# Nanobody mutations against a glycine zipper protein

Target, a glycine zipper family protein from Bacteroidota: MISENIQQMRNTEKAIISTMTLLSSLVTYWYAKAAEKDAAPLVMIGGFVGSLIGEAIAEKVNKINKNN

Starting nanobody, numbered sequentially along its chain: EVQLVESGGGLVQPGGSLRLSCTTSTSLSDVFPTGWYRQAPGKQRELVASINIVGVTIYADSMKGRFTISRDNARNTVFLEMNNLTTEDTAVYYCNALVRVSVYGLEGYWGQGTQVTVSS

Modelled complex:
């Protein structure tokens, strides 16, 4: 019961971070493809940026859920 | 240090099937996301499929539902099932993983690549 609620909050944070990481890495991939550049470093840069954004969003969501 | 070990490549006839495996030395719960890319000689590395930690999948349009990506968290392995292969699928296939290594973010890792050759 309690662990299910905690797991749901953790799953929501993981989903936000993972989705932002995926989206940002796809944006940098598409840029690399269009610019005829090596996708390998750009996907890594996009993923790093996306993870930072995702963590910021997840932190706000976590505070909202905790207040409820 | 994270290691990615790719396997499952080889020679196959057109219409055949292969399953590629990418085993990580770390828990897949710390991998955000992982995916498969391929590169034919003289071409750019292109996305094949990617899957995130919650199971959301993305496929390149050219795969036309022929490829399936999946995760096995118990084995720390991501699979790419490739069906109805054609000579156009001939390439080196690379596993890519974005792994959480600190509180501040992710580091990207690429495997060494596994050759897939589709030839009659």
């Amino acid at each position: 019961m309690i662990s299910e609620n905690i797991q749901q909050m953790r799953n929501t944070e993981k989903a936000i971070i993972s989705t932002m990481t995926l989206l940002s890495s796809l944006v940098t991939y598409w840029y690399a493809k269009a610019a005829e550049k090596d996708a390998a470093p750009l996907v890594m840069i996009g993923g790093f940026v996306g993870s930072l954004i995702g963590e910021a969003i997840a932190e706000k969501v976590n505070k909202i859920n905790k207040n409820n | 240090e994270v290691q990615l070990v790719e396997s499952g490549g080889g020679l196959v006839q057109p219409g055949g099937s292969l399953r590629l495996s990418c085993t990580t030395s770390t828990s897949l719960s710390d991998v955000f996301p992982t995916g498969w890319y391929r590169q034919a000689p003289g071409k750019q590395r292109e996305l094949v499929a990617s899957i995130n930690i919650v199971g959301v999948t993305i496929y390149a349009d050219s795969m036309k539902g022929r490829f399936t990506i999946s995760r096995d968290n118990a084995r720390n392995t991501v699979f790419l099932e490739m069906n109805n292969l054609t000579t156009e699928d001939t390439a080196v296939y690379y596993c890519n993983a974005l792994v959480r290594v600190s509180v501040y973010g992710l580091e990207g890792y690429w495997g060494q690549g596994t050759q897939v050759t589709v030839s009659s």

All structures and binding effects described here were computed, not measured.

## Round 1: Pro33→Lys + Leu106→Gln

The starting nanobody served as the reference. It had no reliable pose, so Pro33 in CDR1 and Leu106 in CDR3 had no assignable partners. With these mutations, predicted binding suffered. The more polar variant also lacked a dependable pose, leaving the loss unexplained.

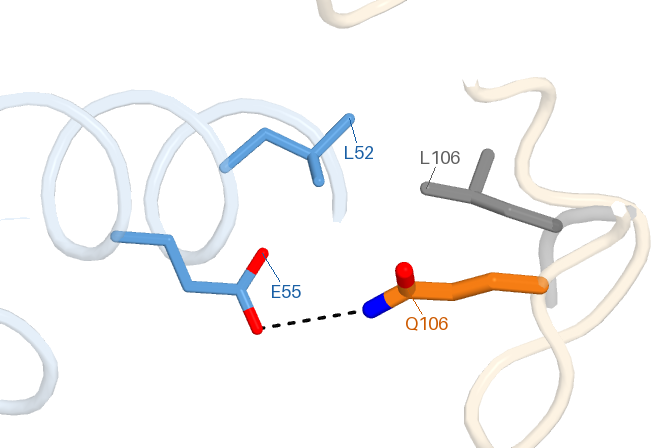
Leu106→Gln near target Leu52 and Glu55, with the old binder overlaid on the new pose (old side chain gray, new orange, target residues blue). Each close-up shows one of several predicted models, with close polar atoms joined by dashes; the discussion ignores those that don't recur across predictions.

## Round 2: Gly108→Asp + Tyr109→Asn

Neither CDR3 residue had established contacts. On this prediction, the pair would make binding weaker. It added a negative charge and removed an aromatic ring, but the pose stayed too uncertain to reveal a cause.

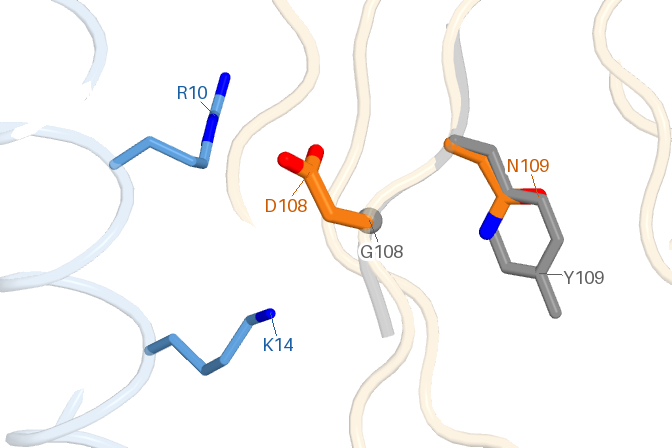
Gly108→Asp + Tyr109→Asn near target Arg10 and Lys14, with the old binder overlaid on the new pose.

## Round 3: Tyr104→Phe

Tyr104, also in CDR3, had no known partner. Removing its hydroxyl left modelled binding essentially unchanged. The pose remained unresolved, and the starting design stayed the reference.

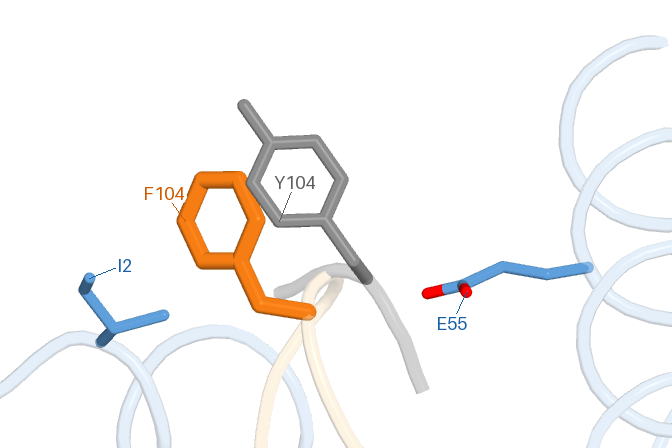
Tyr104→Phe with target Ile2 and Glu55.

## Round 4: Phe32→His + Leu106→Val

Neither Phe32 in CDR1 nor Leu106 could be placed against the target. The variant was predicted to bind about as strongly as the reference. His32 grazed target Ser18, and Val106 brushed target Phe48 and Ser51, contacts apparently too light to help. Neither mutation was kept.

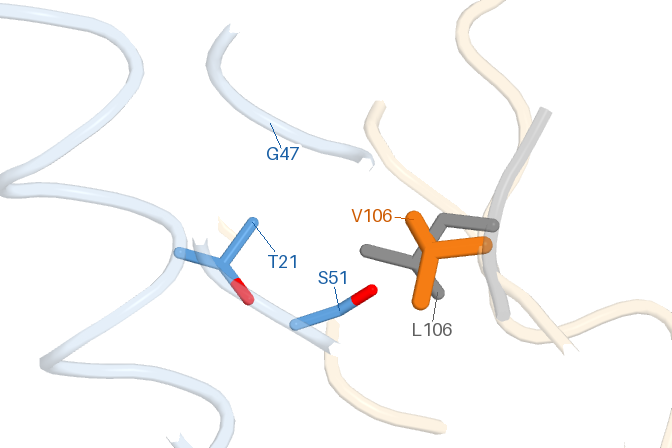
Leu106→Val with target Thr21, Gly47 and Ser51.

## Round 5: Val103→Lys + Leu106→Ala

Both CDR3 residues still lacked defined contacts. On this pair, predicted binding improved greatly, and the variant became the reference.

Lys103 lightly touched target Glu55, an opposite charge, while Ala106 formed a backbone hydrogen bond with target Ser51. A small side chain may have let the loop approach that helix closely, although neither mutation was tested alone.

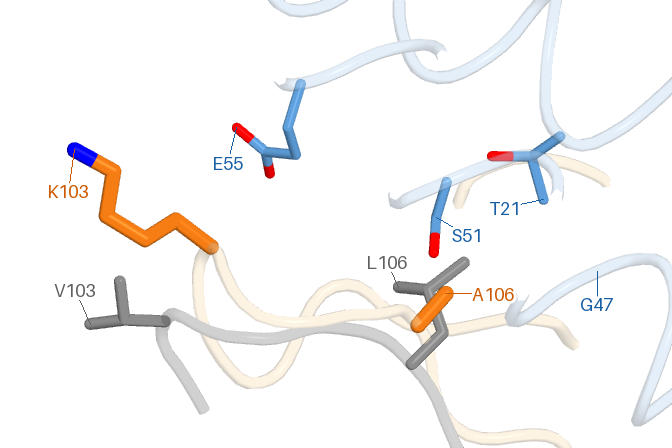
Leu106→Ala + Val103→Lys with target Thr21, Gly47, Ser51 and Glu55.

## Round 6: Ile53→Leu + Ile58→Leu

In CDR2, Ile53 rested against target Lys14 and Ser18, and Ile58 against target Leu26. On this prediction, the two mutations would weaken binding. Leu53 still met Lys14 and formed a backbone hydrogen bond with Ser18, while Leu58 still met Leu26. These largely preserved contacts did not explain the decline.

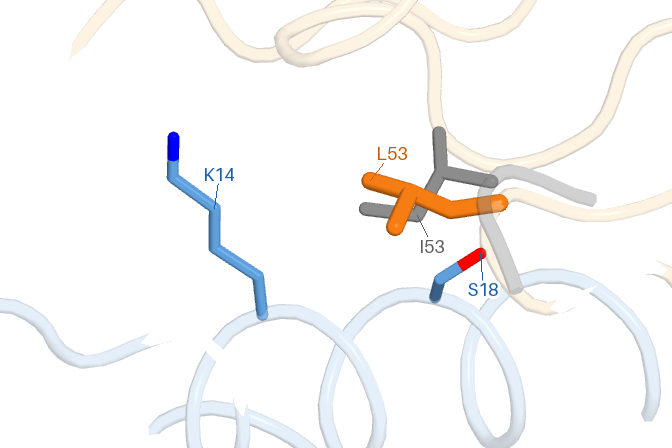
Ile53→Leu with target Lys14 and Ser18.

## Round 7: Ser29→Phe + Ile53→Leu

Ser29 in CDR1 only skimmed target Lys14, while Ile53 lay against Lys14 and target Ser18. The pair weakened modelled binding. Leu53 behaved as in round 6, and Phe29 reached Lys14 no better than serine had. The ring may have added greasy surface without burying it, though either mutation could have been responsible.

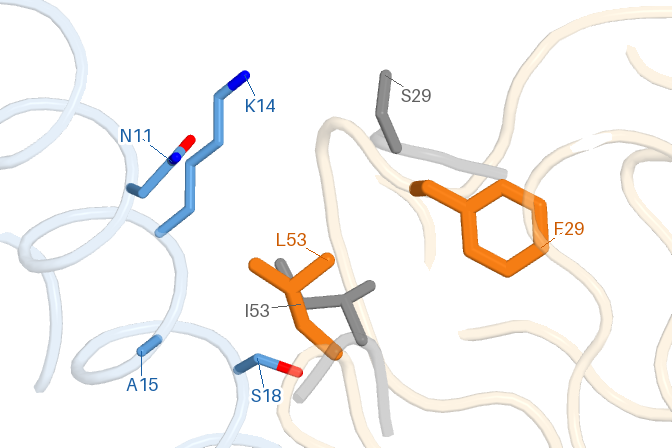
Ile53→Leu + Ser29→Phe with target Asn11, Lys14, Ala15 and Ser18.

## Round 8: Ile53→Leu + Tyr104→Phe

Ile53 contacted target Lys14 and Ser18, and Tyr104 now brushed target Phe48 and Leu52. The variant was expected to bind about as strongly as the reference, which stayed in place. Leu53 repeated its Lys14 packing and Ser18 hydrogen bond, and Phe104 retained the light contacts. Both conservative changes seemed tolerated.

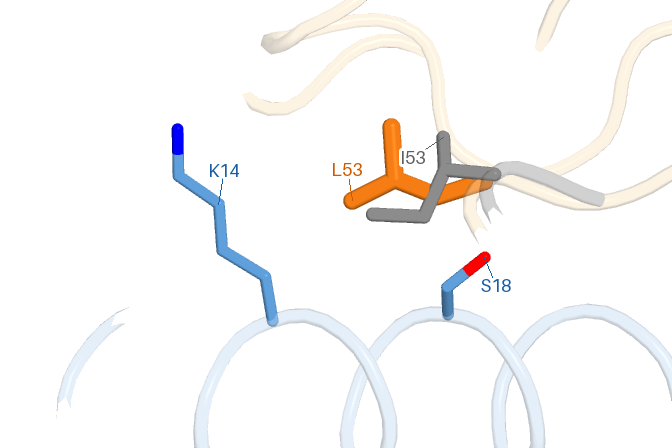
Ile53→Leu with target Lys14 and Ser18.

## Round 9: Ile58→Leu

Ile58 made a hydrophobic contact with target Leu26. With this mutation alone, predicted binding suffered badly, and no reliable pose remained. Leucine matches isoleucine in size but branches farther from the backbone, so shape probably mattered. Why the loss was milder alongside Leu53 in round 6 was unclear.

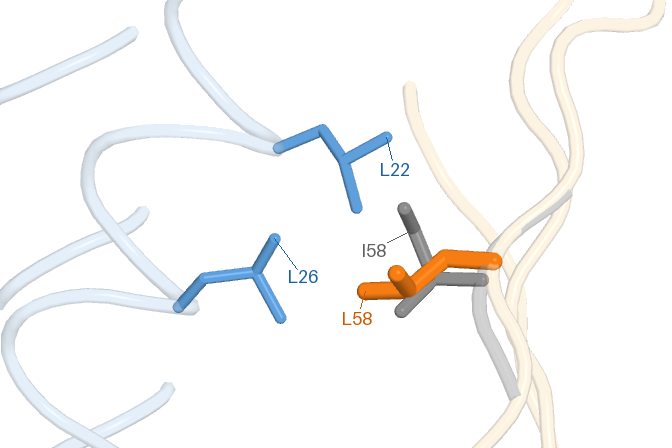
Ile58→Leu with target Leu22 and Leu26.

## Round 10: Pro33→Ala

Pro33 sat against target Thr21 and Leu22. On this prediction, alanine would make binding stronger, and the mutation joined the reference. Ala33 retained only the Leu22 contact, so extra packing was not the explanation. Removing proline's ring, which restricts the backbone, may have let CDR1 settle more comfortably on the helix.

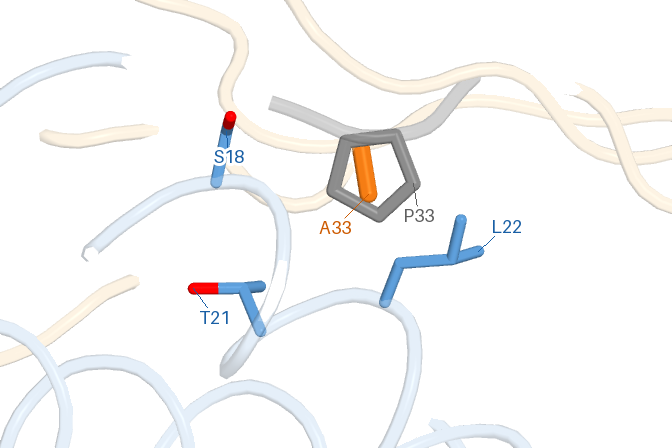
Pro33→Ala with target Ser18, Thr21 and Leu22.

## Round 11: Ile58→Val + Tyr104→Leu

Ile58 leaned on target Leu26, while Tyr104 grazed target Phe48 and Leu52. The pair greatly weakened modelled binding, and the pose became uncertain. Valine branches like isoleucine but is a carbon shorter, so it may have fallen short of Leu26. Losing the aromatic ring at 104 could also have contributed.

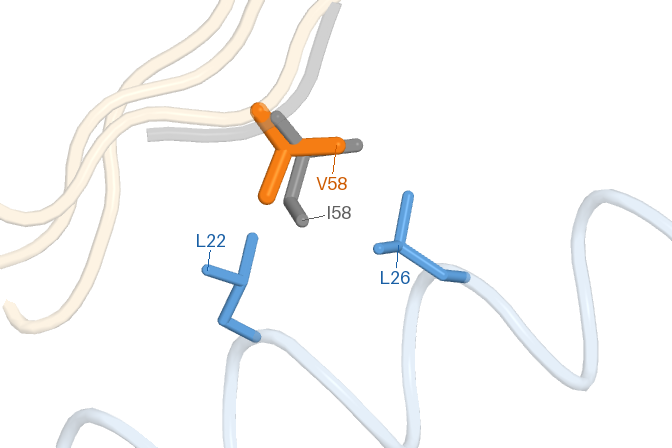
Ile58→Val near target Leu22 and Leu26, with the variant overlaid on the earlier design's pose.

## Round 12: Val54→Asn + Gly108→Val

Val54 in CDR2 nestled against target Lys14 and Ala15, and Gly108 lightly touched target Met44. The variant was predicted to bind far less strongly and had no dependable pose. Polar asparagine may have suited the nonpolar Ala15 contact poorly, or valine may have strained a loop that relied on glycine's flexibility.

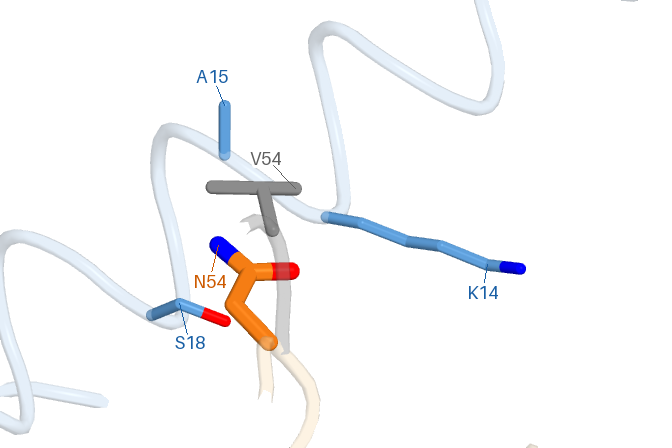
Val54→Asn with target Lys14, Ala15 and Ser18.

## Round 13: Tyr104→Phe

Tyr104 still made only glancing contact with target Phe48 and Leu52. On this mutation, predicted binding was essentially unaffected, and tyrosine stayed. Phe104 touched the same residues, suggesting, with rounds 3 and 8, that the hydroxyl contributed little.

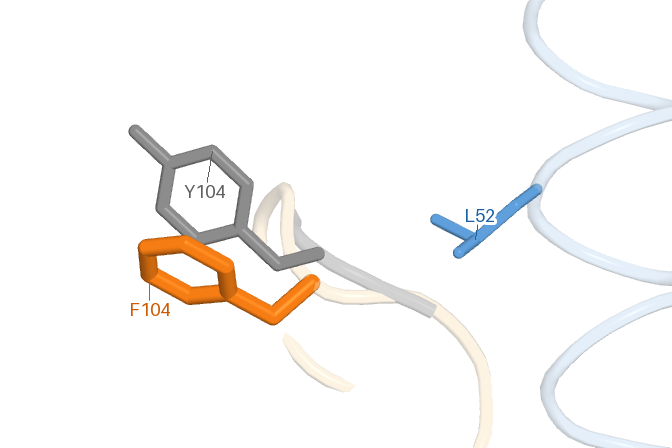
Tyr104→Phe with target Leu52.

## Round 14: Ile53→Leu + Glu107→Leu

Ile53 packed against target Lys14 and Ser18, whereas Glu107 in CDR3 had no steady partner. On this prediction, the pair would strengthen binding, and it entered the reference.

Leu53 kept only Lys14, while Leu107 gained packing against target Phe48. Replacing an unengaged charge with a hydrophobic side chain beside that ring offered a plausible explanation, but neither mutation was isolated.

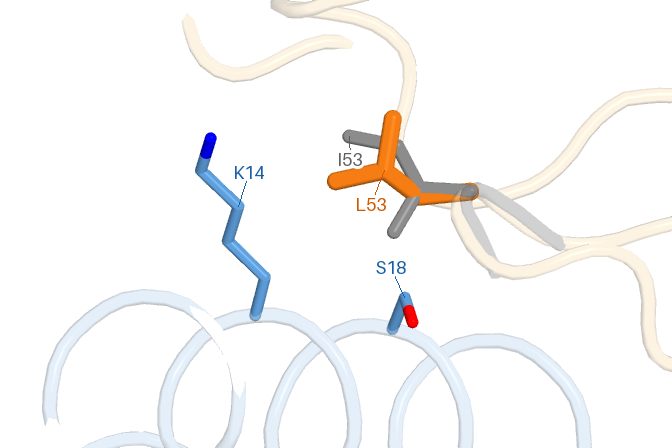
Ile53→Leu with target Lys14 and Ser18.

## Round 15: Leu53→Tyr + Gly105→Leu

Leu53 lay against target Lys14, and Gly105 in CDR3 skimmed target Phe48, Ser51, Leu52 and Glu55. The pair sharply weakened modelled binding.

Tyr53 kept Lys14, and Leu105 pressed on Phe48. Elsewhere, Tyr104 gained packing with Glu55, but Phe32 lost Ser51. The added bulk may have shifted the loops, costing more than the new contacts supplied.

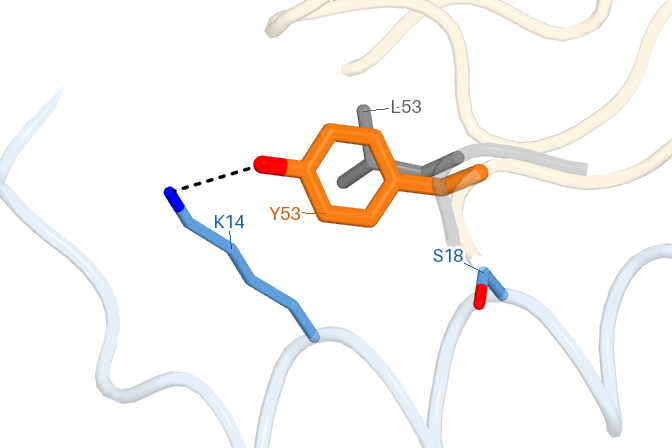
Leu53→Tyr with target Lys14 and Ser18.

## Round 16: Leu98→Thr + Gly108→Ala

In CDR3, Leu98 rested on target Thr21 and Gly47, and Gly108 brushed target Met44. The variant was expected to bind less strongly.

Thr98 kept both partners, Ala108 packed against Met44, and binder Val56 gained contact with target Leu22. However, framework Gln44 lost its hydrogen bond to the backbone of target Lys37. Smaller, more polar threonine may have covered its patch less well, or alanine may have nudged the nanobody aside.

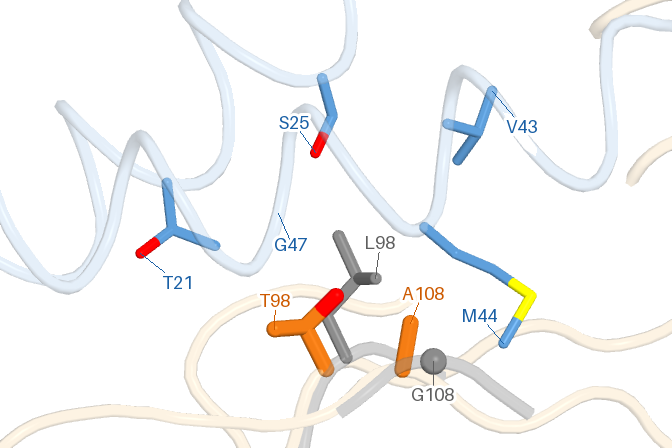
Leu98→Thr + Gly108→Ala with target Thr21, Ser25, Val43, Met44 and Gly47.

## What the target wants

The best design came from round 14 and carried Pro33→Ala + Ile53→Leu + Val103→Lys + Leu106→Ala + Glu107→Leu. It had a confidently modelled interface and far better predicted binding than the start.

Its sequence: EVQLVESGGGLVQPGGSLRLSCTTSTSLSDVFATGWYRQAPGKQRELVASINLVGVTIYADSMKGRFTISRDNARNTVFLEMNNLTTEDTAVYYCNALVRVSKYGALGYWGQGTQVTVSS

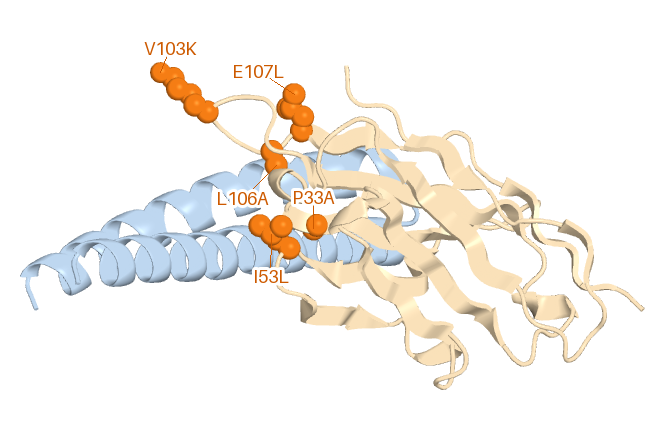
The final complex, with the target pale blue, the nanobody pale orange and side chains that differ from the start as orange spheres.

The predictions favored mostly nonpolar side chains fitted closely to the target's helices. In CDR1, aromatic Phe32 spanned target Ile17, Ser18, Thr21 and Ser51, and small Ala33 met target Leu22. In CDR2, aliphatic Leu53, Val54 and Ile58 covered target Lys14, Ala15 and Leu26 respectively, while polar Asn52 hydrogen-bonded to target Thr19. In CDR3, Leu98 covered target Thr21 and Gly47, Leu107 met target Phe48, and small Ala106, introduced with Lys103, made the backbone hydrogen bond with target Ser51.

The framework contributed too, although it was never mutated. Tyr37 and Leu47 met target Tyr29, Trp110 lay on target Ala40, Val43 and Met44, and Gln44 hydrogen-bonded to the backbone of target Glu36 and Lys37.

Position 104 tolerated tyrosine or phenylalanine. The predictions argued most directly against leucine at 58 and proline at 33. From paired mutations only, they also discouraged enlarging Gly105 or Gly108, placing large rings at 29 or 53, shortening Ile58, and making Val54 or Leu98 polar.